The target is a nucleotide-binding universal stress protein (UspA family) from Halohasta, possibly just one domain of it.

Target sequence: MTSDELLSRPVVPISGPEDAEATYNALVAHTDPADCRPLVLHVIVDTEGSDSINAQYQHANDACEQFKSRAAADGMIVGTEIRYGKPVSETIIDVAEEYNGSSIVFCSRDDGAWFDLLLGGVRTALITKSKRPVVMLPVDEDY

Starting nanobody (numbered sequentially, not by an antibody scheme): EVQLVESGGGVVQPGGSLRLSCVASRITLSDSFWAWYRQTPGNQRDWLATIVGEDDTFYADSVKGRFTVSRDNAKNTVYLQMNSLRPEDTALYYCRDFYSSYWGQGTLVTVSS

Backbone model:
């Protein structure tokens, strides 16, 4: 599988609006915006405890729309998806099946919320249960 | 912006058939990924089928062989043909364009004797 095929329809989990720009930049460092139709996924996790469901949904929507808005400036077609009520790894696998994603793509950050979610069981479950490639893309950390 | 309107739901006997329609505005169907979902009270939406491009189709195991997704680009319409319906197919049915992120109000299918 070439890099163009691997990143043609990636499912891209993001943790919040703060990740959108860096995730987009990491993605386009490896593929042309015209050749990539990502599905950006935010999974609402009930670990924050203090936020209302409405506030959690708005945070999810802000994250997805920030990525979509940034990508639109370069002509990339972006789908978005918000899910809740199921474990993160199961949700990512389900969405990748529904979208027929070419891969599941994570962008690596030293201090990102997704890095914390990938510790332990989530990473292991994705690697062992996904029938699709799981790809880690580096984020530019020079700043 | 995209608007999606589902229709064609109704009451049908077990073993019967229905065809659902989803009419889209403001986009060309050839550029979109379309999916059908259904939802019962108290549960999340279940994915049923996806159509990509003209006729590249994918189905959930629960409906494979009974349901067929198709499209008519001249009418900006996506269809779900449902055959051999069972009581467990009773649900509110939604279509989805992955790129618009819009969900409609759905169309109700009831399978009962």
């Amino acid at each position: 599988m070439t890099s163009d095929e691997l990143l043609s329809r990636p499912v891209v989990p993001i943790s919040g609006p703060e990740d959108a720009e860096a995730t987009y930049n990491a993605l386009v460092a490896h593929t042309d915006p015209a050749d990539c139709r990502p599905l950006v996924l935010h999974v609402i996790v009930d670990t924050e405890g203090s936020d209302s469901i409405n506030a959690q949904y708005q945070h999810a929507n802000d994250a997805c729309e920030q990525f979509k808005s940034r990508a639109a400036a370069d002509g990339m077609i972006v789908g978005t998806e918000i899910r809740y009520g199921k474990p993160v790894s199961e949700t990512i696998i389900d969405v990748a099946e529904e979208y027929n994603g070419s891969s599941i793509v994570f962008c690596s950050r030293d201090d990102g919320a997704w890095f914390d979610l990938l510790l332990g069981g989530v990473r292991t479950a994705l690697i062992t249960k996904s029938k699709r490639p799981v790809v880690m893309l580096p984020v530019d950390e020079d700043y | 912006e995209v608007q999606l309107v589902e229709s064609g739901g109704g009451v049908v006997q077990p073993g019967g058939s229905l065809r659902l329609s989803c009419v889209a505005s403001r986009i060309t169907l050839s550029d979109s990924f379309w999916a059908w979902y259904r939802q019962t009270p108290g549960n999340q939406r279940d994915w049923l089928a996806t159509i990509v491009g003209e006729d590249d189709t994918f189905y959930a195991d629960s409906v494979k062989g009974r349901f067929t997704v198709s499209r008519d680009n001249a009418k900006n319409t996506v269809y779900l043909q449902m055959n051999s319906l069972r009581p467990e197919d009773t649900a509110l049915y939604y279509c989805r364009d992955f790129y618009s992120s819009y969900w409609g109000q759905g169309t109700l299918v009831t399978v009962s004797s």

Every structure and binding outcome here was computed, and none was measured.

The first variant put Phe98Met+Ser101His into CDR3 of the starting nanobody. Phe98 had rested against target Leu39 and shared a main-chain hydrogen bond with target Thr80, which Ser101 only grazed. The predicted effect on binding was strongly unfavorable, and the starting design remained the parent. No reliable pose emerged. Flexible methionine may have been a poor substitute for a flat ring, though the bulkier histidine could also have contributed.

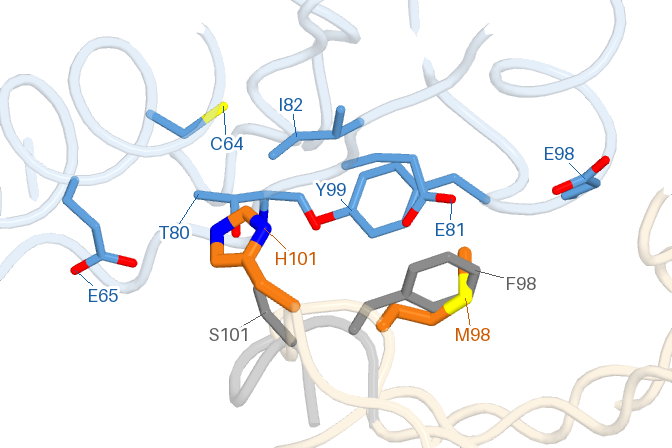
Phe98Met+Ser101His laid onto the parent's pose near target Thr80, Glu81, Glu98 and Tyr99, with old side chains gray, new ones orange and target residues blue. The close-ups each come from a single predicted structure, whose polar contacts are dashed; the description keeps to bonds found in a majority of the models.

Asp31Glu+Arg96Trp changed a CDR1 residue with no steady target contact and a CDR3 arginine that formed a salt bridge with target Glu81. By prediction, this variant may well bind far less tightly than the parent, so it was dropped. It could not be placed with confidence. The likelier cause was tryptophan, which is bulky and offers no positive charge to that glutamate.

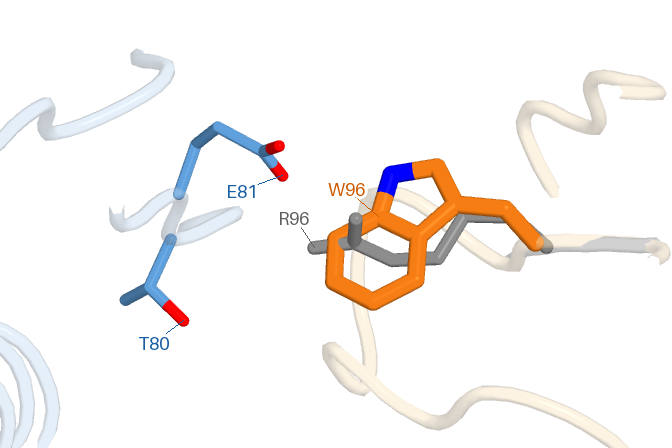
Arg96Trp laid onto the parent's pose, beside target Thr80 and Glu81.

Next came Phe33Trp+Tyr99Asp. Phe33 in CDR1 had leaned on the target's Tyr99, while the binder's own Tyr99 in CDR3 lay against target Val78 and hydrogen-bonded through its backbone to target Lys68. Introducing the pair was predicted to lower binding, and the parent stayed. Again there was no dependable pose. A larger ring may have crowded position 33, or a carboxylate may have been ill suited to the nonpolar surface by position 99.

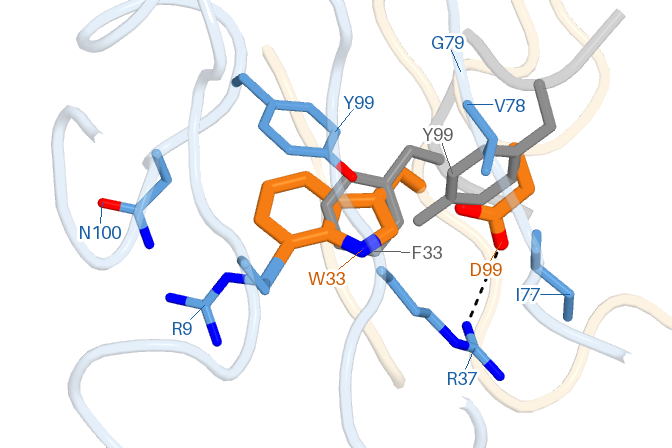
Phe33Trp+Tyr99Asp among target Arg37, Ile77, Val78 and Tyr99.

Phe33Ile+Tyr99Leu replaced the same two rings, the ones against target Tyr99 and Val78, with aliphatic side chains. In the model this seemed to help binding a great deal, and the variant became the parent. Ile33 kept the contact with target Tyr99, and Leu99 settled against Ile77 in a target loop, although binder Phe98 gave up its main-chain bond to target Thr80. Smaller hydrophobic groups probably fitted this surface better, but the gain could not be assigned to either change alone.

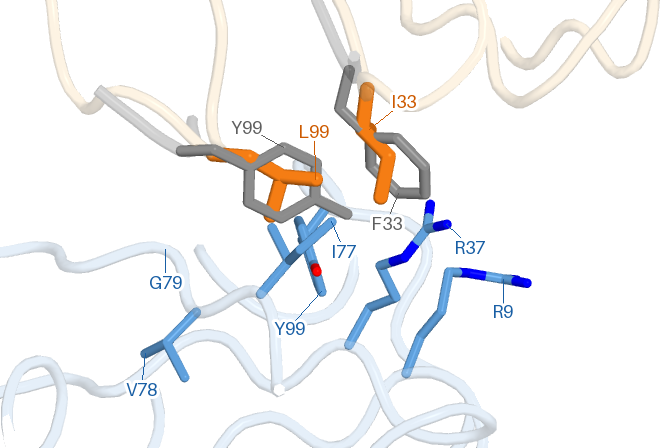
Phe33Ile+Tyr99Leu with target Arg9, Arg37, Ile77, Val78 and Tyr99.

In the new parent, the backbone of Asp31 hydrogen-bonded to target Arg37, and Phe98 nestled against target Leu39, Glu98 and Tyr99. Upon Asp31Gln+Phe98Val, the complex was predicted to form much less readily, and neither change was kept. The model found no convincing arrangement. Valine was probably too short to span the space between the target's strand, which carries Leu39, and its helix, which carries Glu98 and Tyr99.

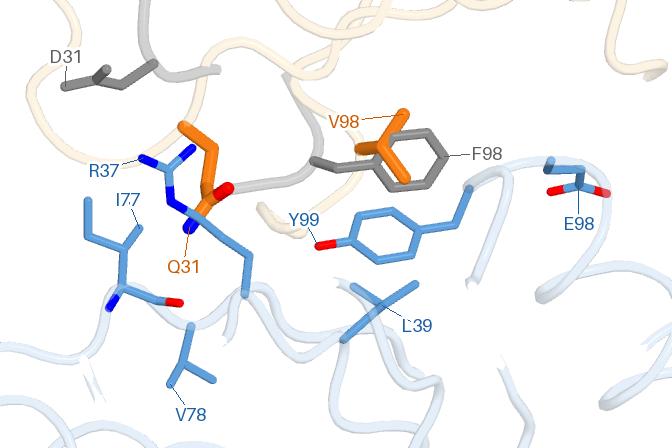
Asp31Gln+Phe98Val laid onto the parent's pose, with target Arg37, Leu39, Glu98 and Tyr99.

Ile33Phe+Arg96Tyr restored the ring facing target Tyr99 and removed the arginine that paired with target Glu81, close to the like-charged target Arg83. The computed effect was very unfavorable, leaving the parent in place. The binding mode became uncertain. Any relief from repulsion by Arg83 apparently did not make up for losing the salt bridge, bringing back the ring, or both.

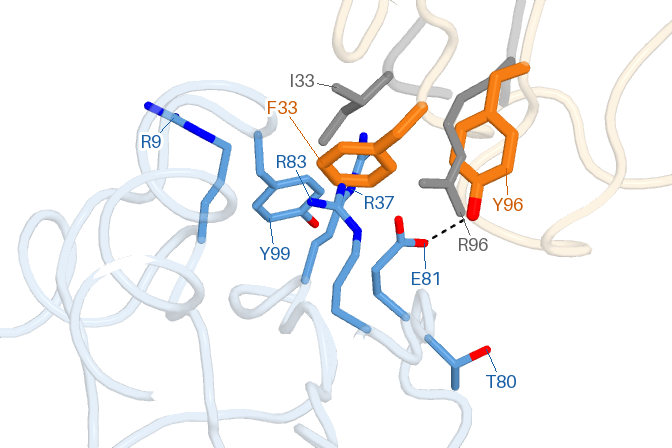
Ile33Phe+Arg96Tyr near target Arg9, Glu81, Arg83 and Tyr99.

Asp31Ser+Phe98Ser put small polar residues at the backbone contact with target Arg37 and at the ring contact with target Leu39, Glu98 and Tyr99. This variant was expected to bind far more weakly than the parent and was set aside. It had no well-defined pose. Serine can still hydrogen-bond through its backbone at position 31, so the missing hydrophobic bulk at 98 was the more plausible cause.

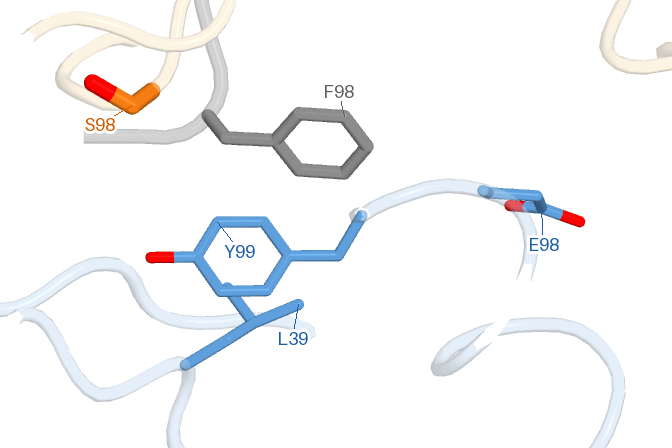
Phe98Ser laid onto the parent's pose, facing target Leu39, Glu98 and Tyr99.

Phe58Tyr+Arg96Ser added a hydroxyl to the CDR2 ring lying on target Asn100 and shortened the partner of target Glu81. Introducing these changes lowered predicted binding sharply, so the parent was retained. No trustworthy complex was obtained. A small replacement for Arg96 had now fared as poorly as the large ones, which suggested that charge mattered there, although each had come with a second change.

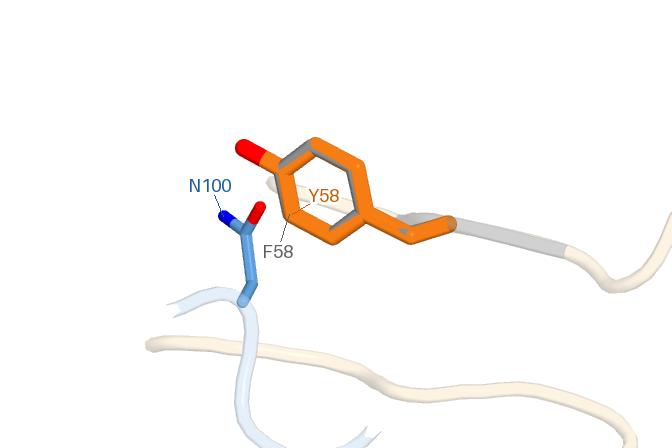
Phe58Tyr laid onto the parent's pose, next to target Asn100.

Thr50Val+Phe98Ala altered a CDR2 threonine that hydrogen-bonded to the backbone of target Glu98, along with the ring touching that same glutamate and target Leu39 and Tyr99. The modelling suggested that this hurt binding badly, and it went no further. The pose was unresolved. Valine has threonine's shape without its hydroxyl, and alanine removes the whole ring, so either loss could have been responsible.

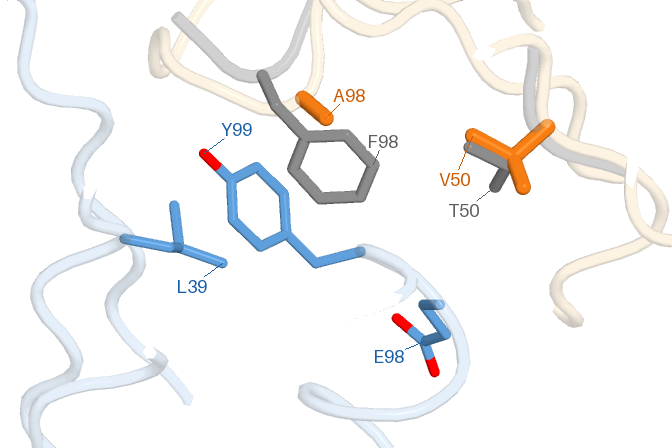
Thr50Val+Phe98Ala laid onto the parent's pose, with target Leu39, Glu98 and Tyr99.

Asp31Lys+Phe98Leu reversed the charge beside target Arg37 and offered a sizeable aliphatic group to the surface around target Leu39 and Tyr99. With these changes, the modelled complex formed far less readily, and the parent stood. There was no credible pose to inspect. Lysine may have been repelled by the arginine, and leucine, though hydrophobic, may have lacked the flat face this site seemed to prefer.

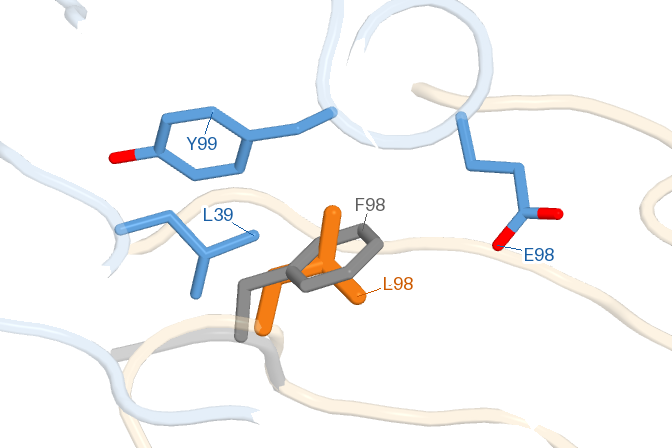
Phe98Leu laid onto the parent's pose, against target Leu39, Glu98 and Tyr99.

Phe58Tyr+Phe98Tyr added a hydroxyl to each of two rings, one on target Asn100 and the other on target Leu39, Glu98 and Tyr99. The prediction was strongly unfavorable, and both changes were discarded. Tyr58 touched target Glu98 and Asn100 and hydrogen-bonded to the backbone of target Tyr99 and Asn100, while framework Tyr37 gained a bond to target Arg83. Binder Tyr98, however, held only target Leu39. The extra hydrogen bonds apparently did not compensate for the ring's lost packing against the helix.

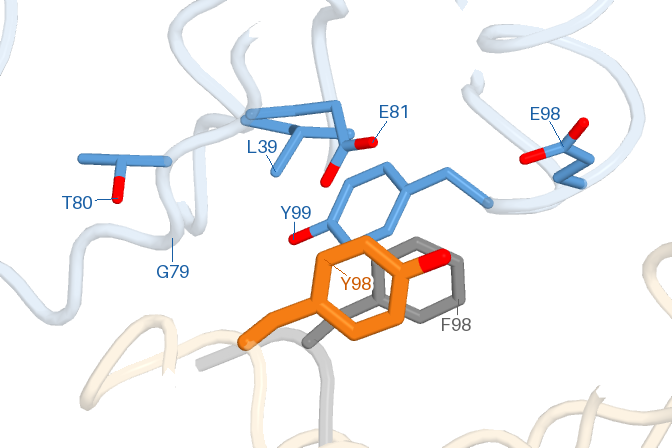
Phe98Tyr amid target Leu39, Thr80, Glu81, Glu98 and Tyr99.

Asp31Thr+Leu99Gly changed the residue bonded to target Arg37 and removed the side chain resting on target Ile77. According to the model, this variant may well bind much less tightly than the parent, which was kept. The pose shifted: Thr31 just brushed target Val78, and the Gly99 backbone bonded to target Lys68. Binder Ile33 reached target Gly79, and binder Val52 and Asp56 met target Arg37. Meanwhile, binder Phe98 lost target Glu98, and Ser101 lost its hydrogen bonds to target Thr80. Leucine had probably helped hold the nanobody in register.

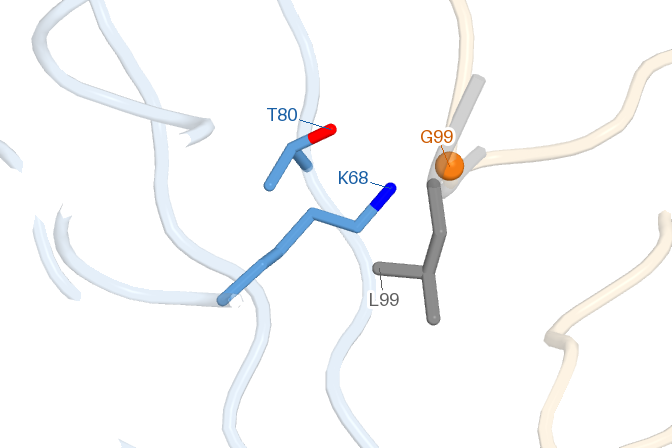
Leu99Gly with target Lys68 and Thr80, the parent laid onto the variant's pose.

Asp31Glu+Trp34Met lay wholly in CDR1, where Asp31 had its backbone bond to target Arg37 and Trp34 had no steady contact. Introducing them raised predicted binding, and this variant became the parent. Neither new residue touched the target consistently, so the contacts did not explain the gain; an effect on loop shape was one possibility. The tolerance of Glu31 here also pointed to Arg96Trp as the trouble in their earlier pairing.

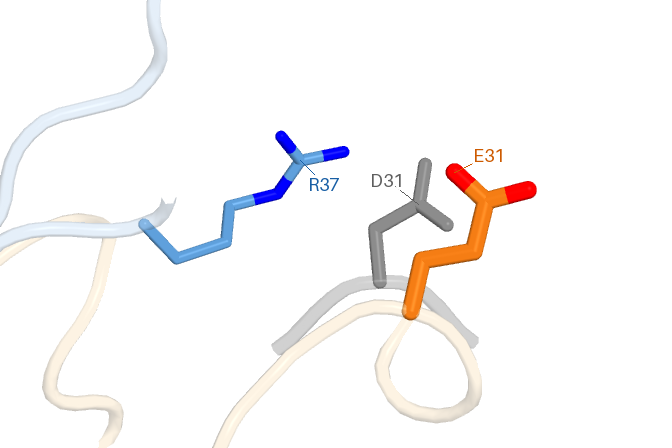
Asp31Glu near target Arg37.

Phe98Ser+Leu99Ile changed neighbors in CDR3. Phe98 still lay on target Leu39, Glu98 and Tyr99, and Leu99 now contacted target Arg37, Ile77 and Tyr99. In the prediction, the pair seemed to hurt binding severely and was not carried forward. The nanobody adopted a different pose, with Ile99 against target Tyr84 and Ser98 scarcely reaching it. Losing the ring probably released CDR3 from its site, so this said little about isoleucine itself.

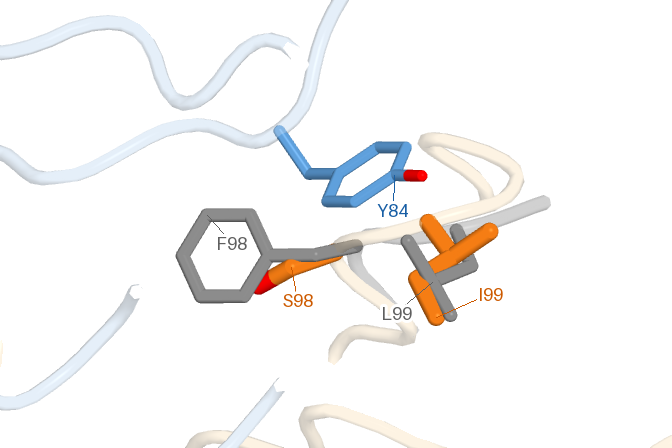
Phe98Ser+Leu99Ile by target Tyr84, the parent laid onto the variant's pose.

Phe58Asn+Ser101Asn replaced the ring on target Asn100 and the serine that hydrogen-bonded to both the backbone and side chain of target Thr80. Upon these changes, the complex was predicted to form more readily, giving a new parent. Asn58 stayed against target Asn100 and bonded to the backbone and side chain of target Glu97. Binder Asp56 gained a salt bridge with target Arg9 and a hydrogen bond to target Asn100. Asn101 only skimmed target Thr80, and binder Arg96 lost its bond to that residue's backbone. The polar network around CDR2 was the likely benefit, although neither change was tested separately.

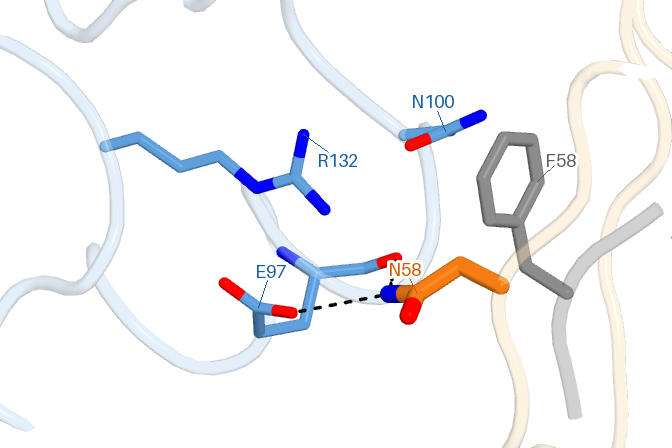
Phe58Asn with target Glu97, Asn100 and Arg132.

Val52Pro+Asn58Leu both fell in CDR2, where Val52 touched target Arg9 and Asn100, and Asn58 bonded to target Glu97 and lay against Asn100. The expected effect on binding was unfavorable, so the parent was unchanged. Both new residues contacted only target Asn100, and binder Asp56 lost its hydrogen bond to it. Leucine is close to asparagine in size, but its side chain cannot donate hydrogen bonds to Glu97. Proline may also have distorted the loop.

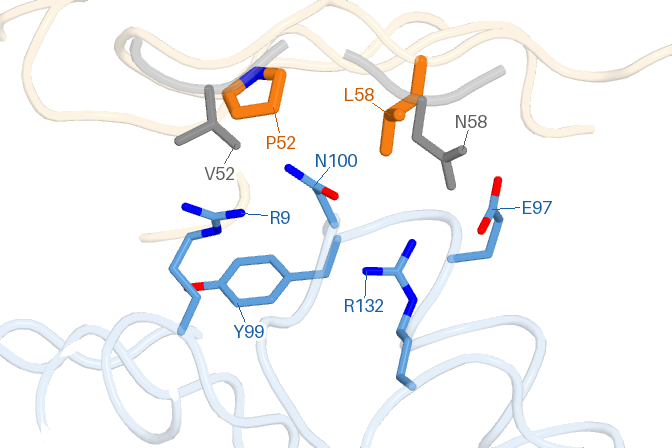
Val52Pro+Asn58Leu with target Arg9, Glu97 and Asn100.

Ile33Phe+Thr57Ile changed the CDR1 residue lying on target Arg9 and Tyr99 and a CDR2 residue at the fringe of target Asn100. This variant was predicted to bind far less tightly than the parent and was not kept. Phe33 retained both contacts and added target Arg37, but Ile57 made no steady contact, and binder Val52 lost target Arg9. The ring may have nudged CDR2 out of place, consistent with the earlier poor results for aromatics at 33, though Thr57Ile could have shared the blame.

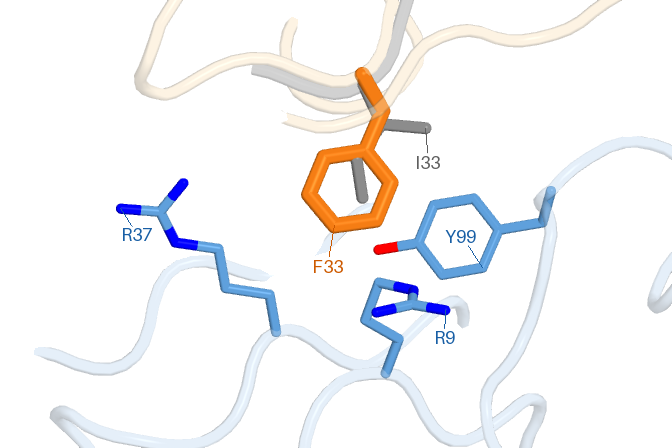
Ile33Phe among target Arg9, Arg37 and Tyr99.

The best design overall carried Asp31Glu+Phe33Ile+Trp34Met+Phe58Asn+Tyr99Leu+Ser101Asn. It was predicted to bind far better than the starting nanobody, with a confidently modelled interface.

Final sequence: EVQLVESGGGVVQPGGSLRLSCVASRITLSESIMAWYRQTPGNQRDWLATIVGEDDTNYADSVKGRFTVSRDNAKNTVYLQMNSLRPEDTALYYCRDFLSNYWGQGTLVTVSS

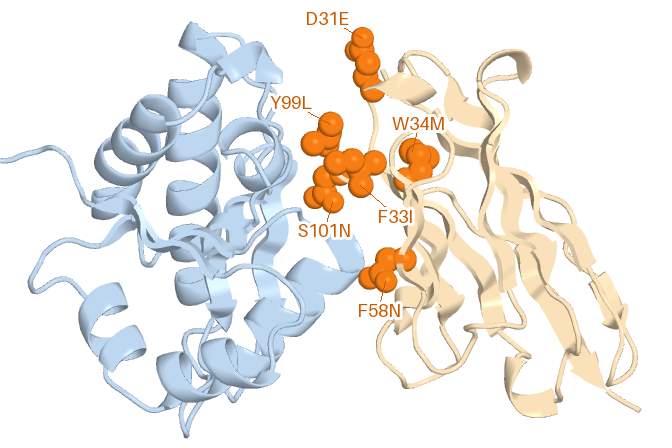
The whole final complex, with the target pale blue, the binder pale orange and the side chains that differ from the start as orange spheres.

For this target, the predictions favored a hydrophobic center with well-matched polar groups around it. At the center, binder Phe98 lay across target Leu39, Glu98 and Tyr99, flanked by aliphatic residues: Ile33 on target Arg9 and Tyr99, and Leu99 on target Arg37, Ile77 and Tyr99. On the target's strand, Glu81 called for a positive partner, supplied by binder Arg96.

The acidic end of the target's helix suited hydrogen-bond donors, with binder Asn58 at Glu97 and binder Tyr37 and Thr50 at Glu98, while framework Trp47 covered both glutamates. Target Arg9 and Asn100 were met by the carboxylate of binder Asp56 and the small nonpolar Val52. Binder Tyr37, Trp47 and Asp56 were never varied, so their roles rested on modelled contacts alone.

Since all changes came in pairs, the preferences at single positions remained inferences. With that caveat, the predictions argued against replacing binder Phe98, even with tyrosine, and against removing the charge at binder position 96. They also disfavored an aromatic at 33, glycine or aspartate at 99, and trading the amide at 58 for a hydrophobic side chain.